Antibody variants against Hfq

The target is the RNA-binding protein Hfq from a Bacillota bacterium: MNKLTQNLQDRFLDLLRSQNIAVTVYLLNGYQIKGVITGFDSFTIVVSDGTREDLIYKHAISTITPSRFVNFIPTKEKGENAESG

The starting antibody Fv, with VH and VL each numbered sequentially: VH: QVQLQQSGPGLVKPSQTLSLTCGISGDSIKKDFVLWNWLRQSPSRGLEWLGRTLYFGIWTNDYAVSMKSRITINPDTSRNQFSLQLNSVTPEDTAVYYCARATVDPSLNLAVKMDVWGRGTLVTVSS VL: QSVLTQPPSASGTPGQRVTISCSGSSSNIGRRDVNWYQQVPGKPPKLLIYYNDKRASGVSDRFSGSKSGTSASLAISGLQSEDEADYYCEALDNSLFATVFGGGTKLTVL

All structures and binding effects here are computed estimates that would need confirming by experiment.

What does VH D32T do in CDR-H1?

Prediction: It ranks worse and is dropped. The edit removes a negative charge, but neither the starting design nor the variant has a reliable pose, so contacts cannot explain why.

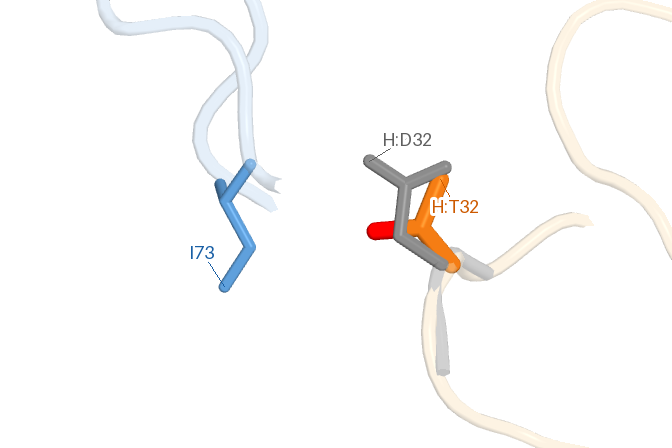
VH D32T near target Ile73, with the old binder laid onto the new pose (old side chain gray, new one orange, target residues blue). The close-ups each come from a single predicted structure, whose polar contacts are dashed; a bond that most other predictions lack is treated as absent in the text.

How does VH L110G in CDR-H3 fare?

Prediction: Predicted affinity is lower, so Leu110 stays. Glycine removes a hydrophobic side chain and loosens the backbone, though the binding mode is uncertain with either residue.

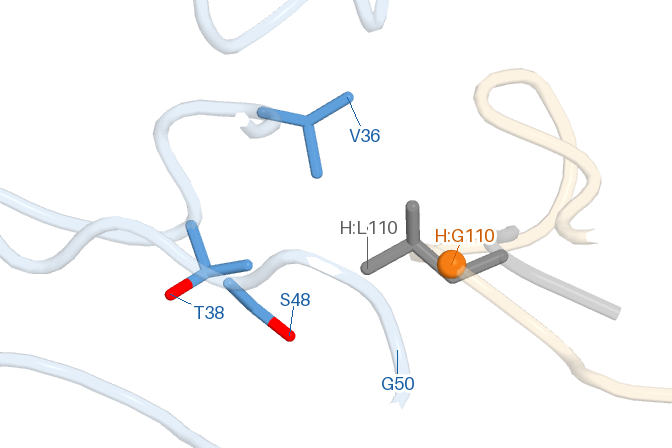
VH L110G with target Val36, Thr38, Ser48 and Gly50.

What about VH L35M in CDR-H1?

Prediction: The edit is predicted to weaken binding and is discarded. Methionine is more flexible than leucine, but there is no dependable pose in which to judge its fit.

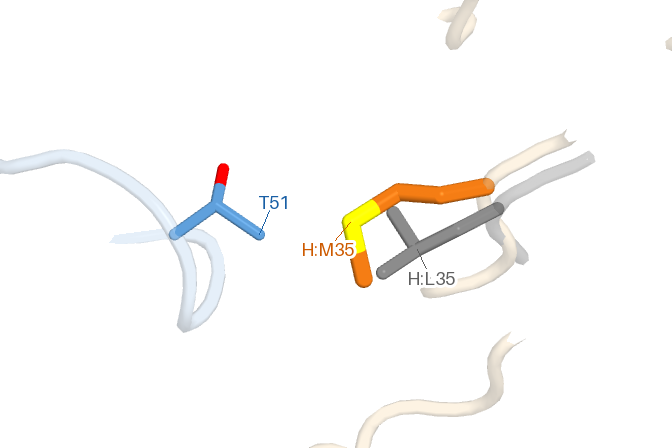
VH L35M beside target Thr51.

What happens with VH L54N and P106L together?

Prediction: The variant ranks better and becomes the parent sequence. A credible pose now emerges: Asn54 in CDR-H2 hydrogen-bonds to target Asp49, while Leu106 in CDR-H3 rests against target Ala22 and Val36 and makes a backbone hydrogen bond to target Asn20. A polar group meets an acid and a hydrocarbon meets a nonpolar patch, so either edit could be responsible.

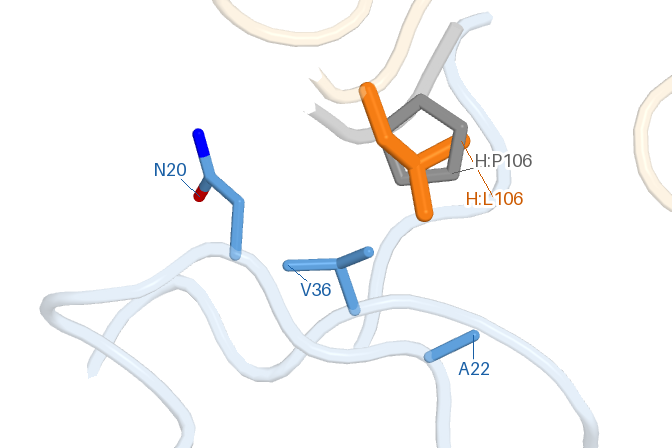
VH P106L with target Asn20, Ala22 and Val36.

What is the effect of VH R52A in CDR-H2?

Prediction: The predicted effect is strongly negative, and the arginine is kept. VH Arg52 lies against target Thr51, and with alanine the pose becomes unreliable. The long side chain may support the interface more than this one contact suggests.

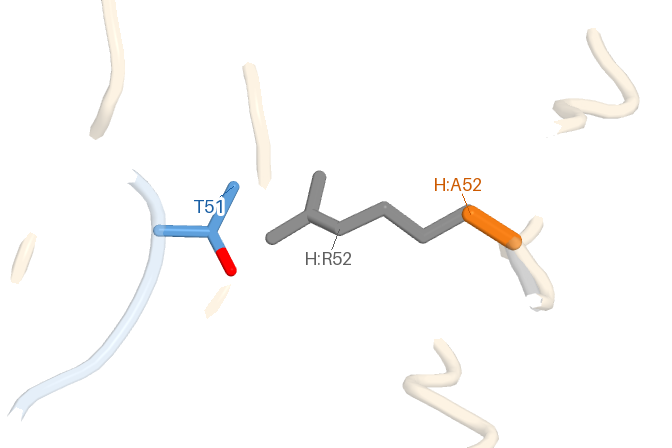
VH R52A near target Thr51, with the variant laid onto the parent's pose.

How do VH I58R, L108G, N109G and L110G fare as a set?

Prediction: They rank far worse and are rejected. In the parent sequence, Leu110 packs against target Val36 and Gly50, Ile58 and Asn109 only graze target Gln32 and Asn20 respectively, and Leu108 has no lasting contact. The variant has no clear pose. Lost packing and a floppier CDR-H3 are plausible causes, but the arginine may also contribute.

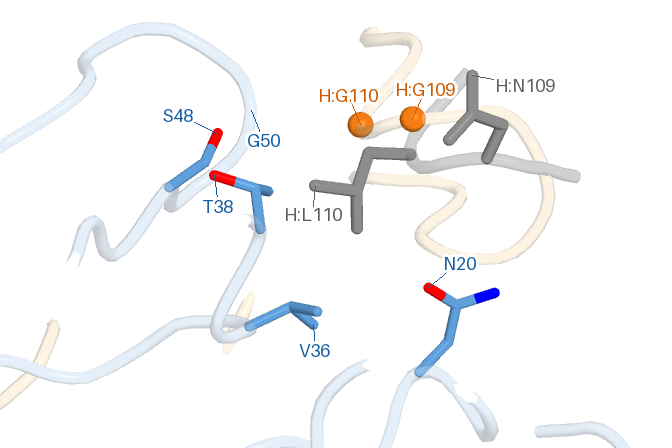
VH L110G and N109G with target Asn20, Val36, Thr38, Ser48 and Gly50.

What follows from VH V104Y and V112H in CDR-H3?

Prediction: The pair is predicted to impair binding severely, so both valines remain. Val104 brushes target Asp49 and Gly50, and Val112 sits against that glycine. With two rings in their place, no convincing pose is found, perhaps because space beside this target loop is limited.

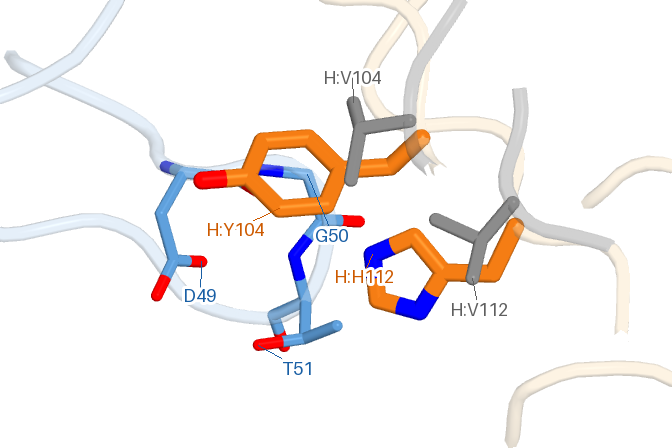
VH V104Y and V112H near target Asp49, Gly50 and Thr51, with the variant laid onto the parent's pose.

What does VH I58Y do in CDR-H2?

Prediction: It is predicted to strengthen binding and joins the parent sequence. Where isoleucine only skims target Gln32, tyrosine packs against target Ile33 and hydrogen-bonds to target Asp54. Its longer reach and hydroxyl seem to suit a surface that mixes nonpolar and acidic groups.

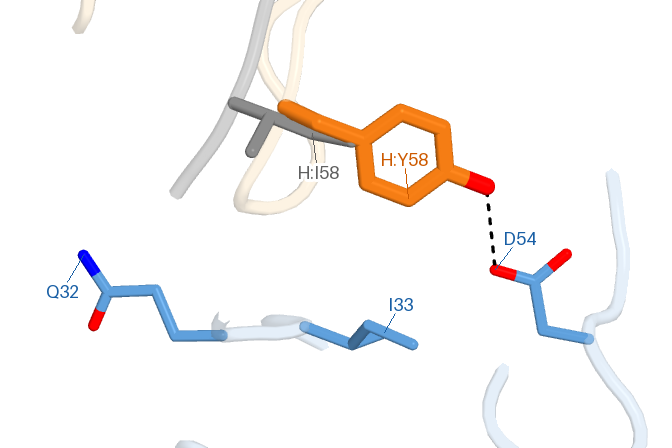
VH I58Y with target Gln32, Ile33 and Asp54.

How does VH F33L in CDR-H1 compare?

Prediction: Predicted affinity is much lower, and Phe33 stays. Its ring covers target Ala22, Gly35 and Val36, whereas leucine leaves the pose uncertain. Glycine exposes the strand's backbone, which a flat ring probably covers better than a branched side chain.

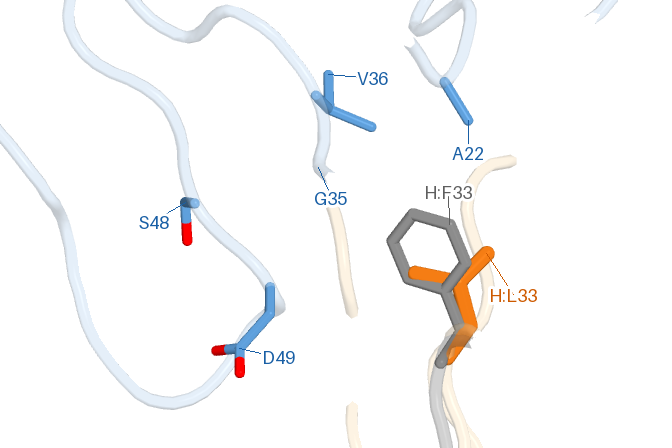
VH F33L with target Ala22, Gly35, Val36, Ser48 and Asp49.

What about VH F56R in CDR-H2?

Prediction: The predicted effect is positive, and the edit is carried forward. Phenylalanine leans on target Lys34 and Asp49. Arginine forms salt bridges with target Asp49 and Asp54, and its backbone hydrogen-bonds to that of target Lys34. VH Tyr55 also gains packing on that lysine. These gains apparently outweigh the nearby positive charge of target Arg52 and the loss of VH Tyr58's hydrogen bond to target Asp54.

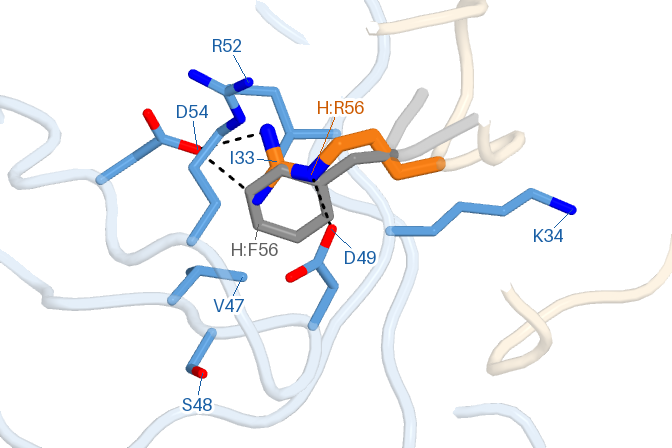
VH F56R with target Lys34, Asp49, Arg52 and Asp54 among the surrounding residues.

What happens when VH D32T and V112I are combined with VL D33T and L92A?

Prediction: This variant ranks better, and all four edits enter the parent sequence. VH Thr32 gives up the aspartate's salt bridge to target Lys34, and VH Ile112 keeps contact with target Gly50 but not Thr51. VL Ala92 loses the leucine's packing on target Thr51, while VL position 33 makes no steady contact either way.

Elsewhere, VH Phe33 gains contact with target Asp49, VH Thr60 and Leu106 lose hydrogen bonds, and VH Arg52 comes near the like-charged target Arg52. These mostly unfavorable changes do not explain the gain, and no single edit can be credited. VH D32T ranks worse alone in the starting design, so it may depend on context or be offset by the others.

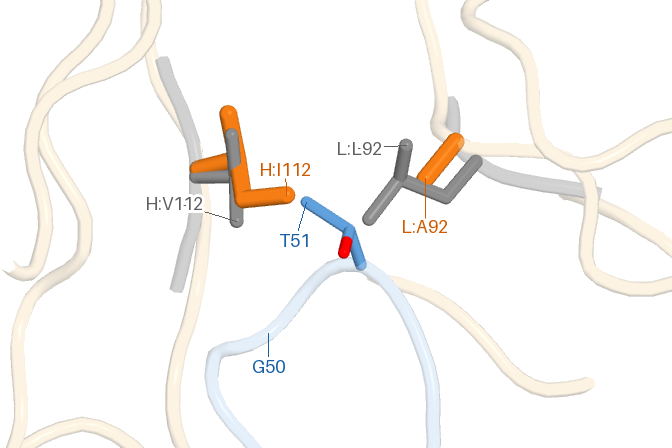
VH V112I and VL L92A with target Gly50 and Thr51.

What does VL F97I do in CDR-L3?

Prediction: Predicted affinity is essentially unchanged, and the parent sequence keeps Phe97. The ring packs against target Arg52, while isoleucine only brushes that residue and target Thr51, suggesting that close packing here adds little.

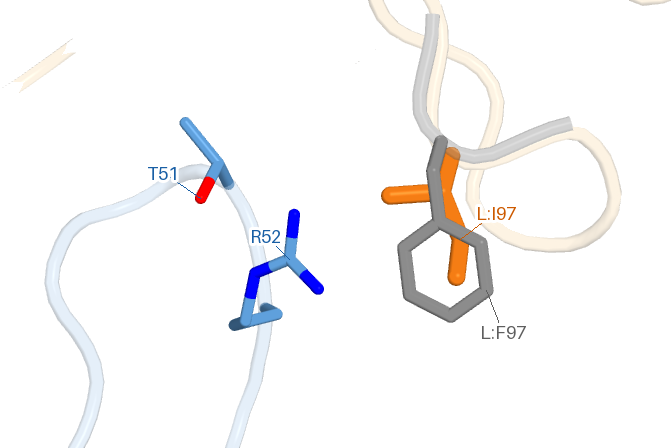
VL F97I with target Thr51 and Arg52.

How do VH L35F and I112L fare together?

Prediction: They are predicted to weaken binding and are not adopted. Phe35 adds target Asp49 to the leucine's contact with Thr51, but Leu112 loses isoleucine's packing on target Gly50 and only grazes Thr51. VH Leu106 also leaves target Ala22 and Val36. The lost packing may matter more than the hydrogen bonds that VH Thr60 and Leu106 regain.

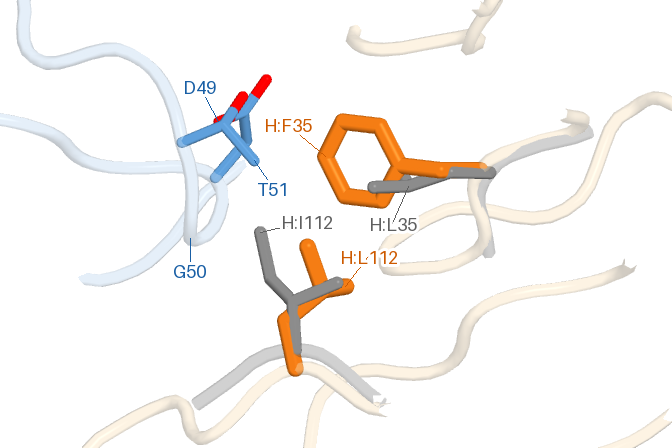
VH L35F and I112L with target Asp49, Gly50 and Thr51.

What is the effect of VH F33E?

Prediction: It ranks far worse and is discarded. Glutamate touches target Lys34 but abandons the ring's contacts with target Ala22, Gly35, Val36 and Asp49. Neighboring contacts rearrange, and VH Asn54 loses its hydrogen bond to target Asp49. Together with the leucine result, this suggests that the patch needs a broad nonpolar ring.

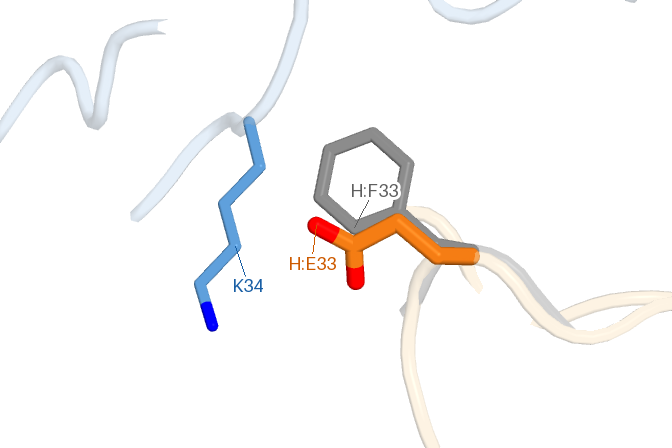
VH F33E beside target Lys34, with the old binder laid onto the new pose.

What about VH T60A in CDR-H2?

Prediction: The predicted effect is about neutral, so Thr60 remains. Both residues make only glancing contact with target Arg52, so the hydroxyl appears dispensable in this parent sequence.

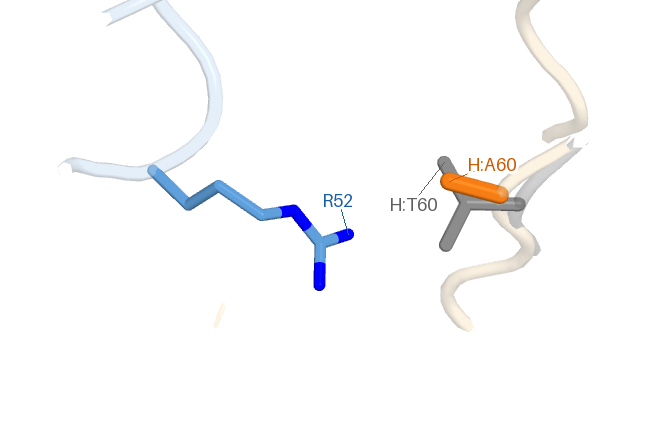
VH T60A beside target Arg52.

What follows from VH R56Y and V104K?

Prediction: Predicted affinity is far lower, and neither edit is kept. Tyrosine cannot reproduce arginine's salt bridges to target Asp49 and Asp54, and lysine puts a long, charged chain where valine lightly touches target Asp49 and Gly50. The pose becomes unreliable, and either edit could be the cause.

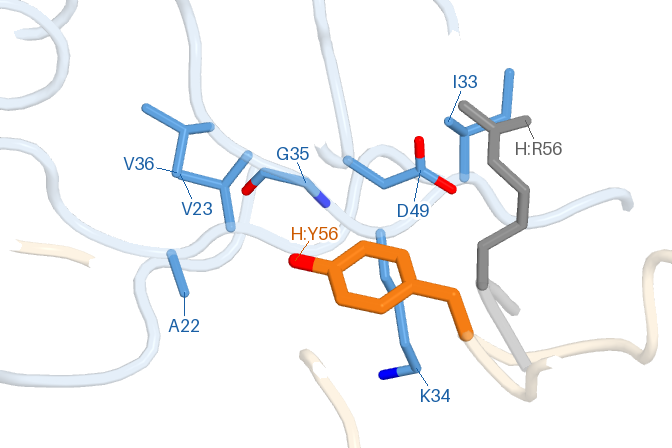
VH R56Y near target residues including Lys34 and Asp49, with the variant laid onto the parent's pose.

How does VH G57I in CDR-H2 compare?

Prediction: It is predicted to impair binding greatly, so the glycine stays. Glycine just touches target Gln32 and Lys34. Isoleucine packs against target Tyr31 and Ile33, but VH Phe33 loses target Val36 and VH Tyr55 loses target Lys34. The added bulk may shift the loop and disturb more valuable contacts.

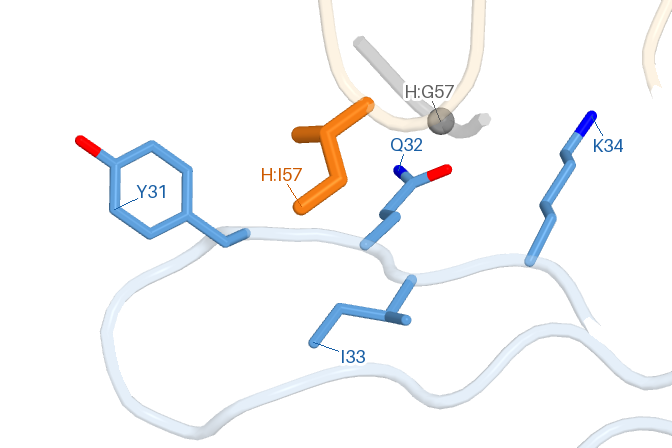
VH G57I with target Tyr31, Gln32, Ile33 and Lys34.

What do VH G57K and V104R do together?

Prediction: The variant ranks far worse and is rejected. Long, positive side chains replace two small residues lying close to the target, and no trustworthy pose remains. Crowding would fit the other results at both positions, although Val104 is never edited alone.

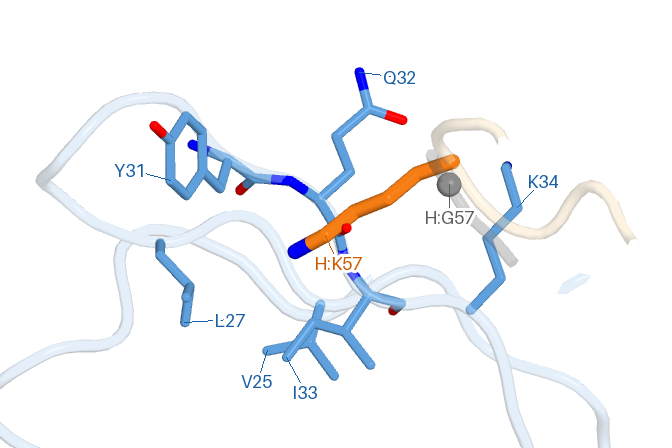
VH G57K near target Tyr31, Gln32, Ile33 and Lys34, with the variant laid onto the parent's pose.

Which design is best overall?

It carries VH D32T, L54N, F56R, I58Y, P106L and V112I with VL D33T and L92A. It ranks far better than the start and has a confidently predicted interface: VH: QVQLQQSGPGLVKPSQTLSLTCGISGDSIKKTFVLWNWLRQSPSRGLEWLGRTNYRGYWTNDYAVSMKSRITINPDTSRNQFSLQLNSVTPEDTAVYYCARATVDLSLNLAIKMDVWGRGTLVTVSS VL: QSVLTQPPSASGTPGQRVTISCSGSSSNIGRRTVNWYQQVPGKPPKLLIYYNDKRASGVSDRFSGSKSGTSASLAISGLQSEDEADYYCEAADNSLFATVFGGGTKLTVL

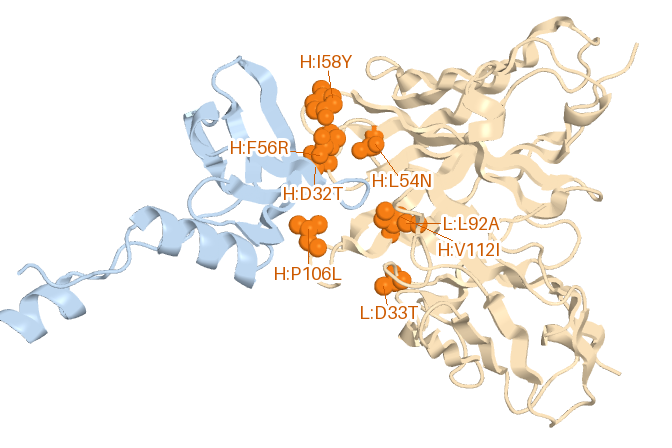
The whole final complex, with the target pale blue, the binder pale orange and side chains that differ from the start as orange spheres.

What does this target want from a binder?

The predictions favor nonpolar cover for target Ala22, Gly35 and Val36, supplied by an aromatic ring at VH 33 and flanked by leucines at VH 106 and 110. They favor arginine at VH 56 for target Asp49 and Asp54, with VH Asn54 hydrogen-bonding to the former and VH Tyr55 lying against target Lys34. Tyrosine is preferred over isoleucine at VH 58, though its hydrogen bond does not persist.

Around the target loop, the model places VH Ile112 against Gly50 and VH Leu35 and Arg52 against Thr51. VL Arg32 hydrogen-bonds to the backbone of target Gly50, and framework VH Asp62 forms a salt bridge with target Arg52, although neither is tested by an edit.

The predictions argue against replacing VH Phe33, shortening VH Arg52, putting glycine at VH 110 or adding bulk at VH Gly57. Large residues at VH 104 also look risky, on evidence from paired edits only. VH 60 and VL 97 appear more tolerant.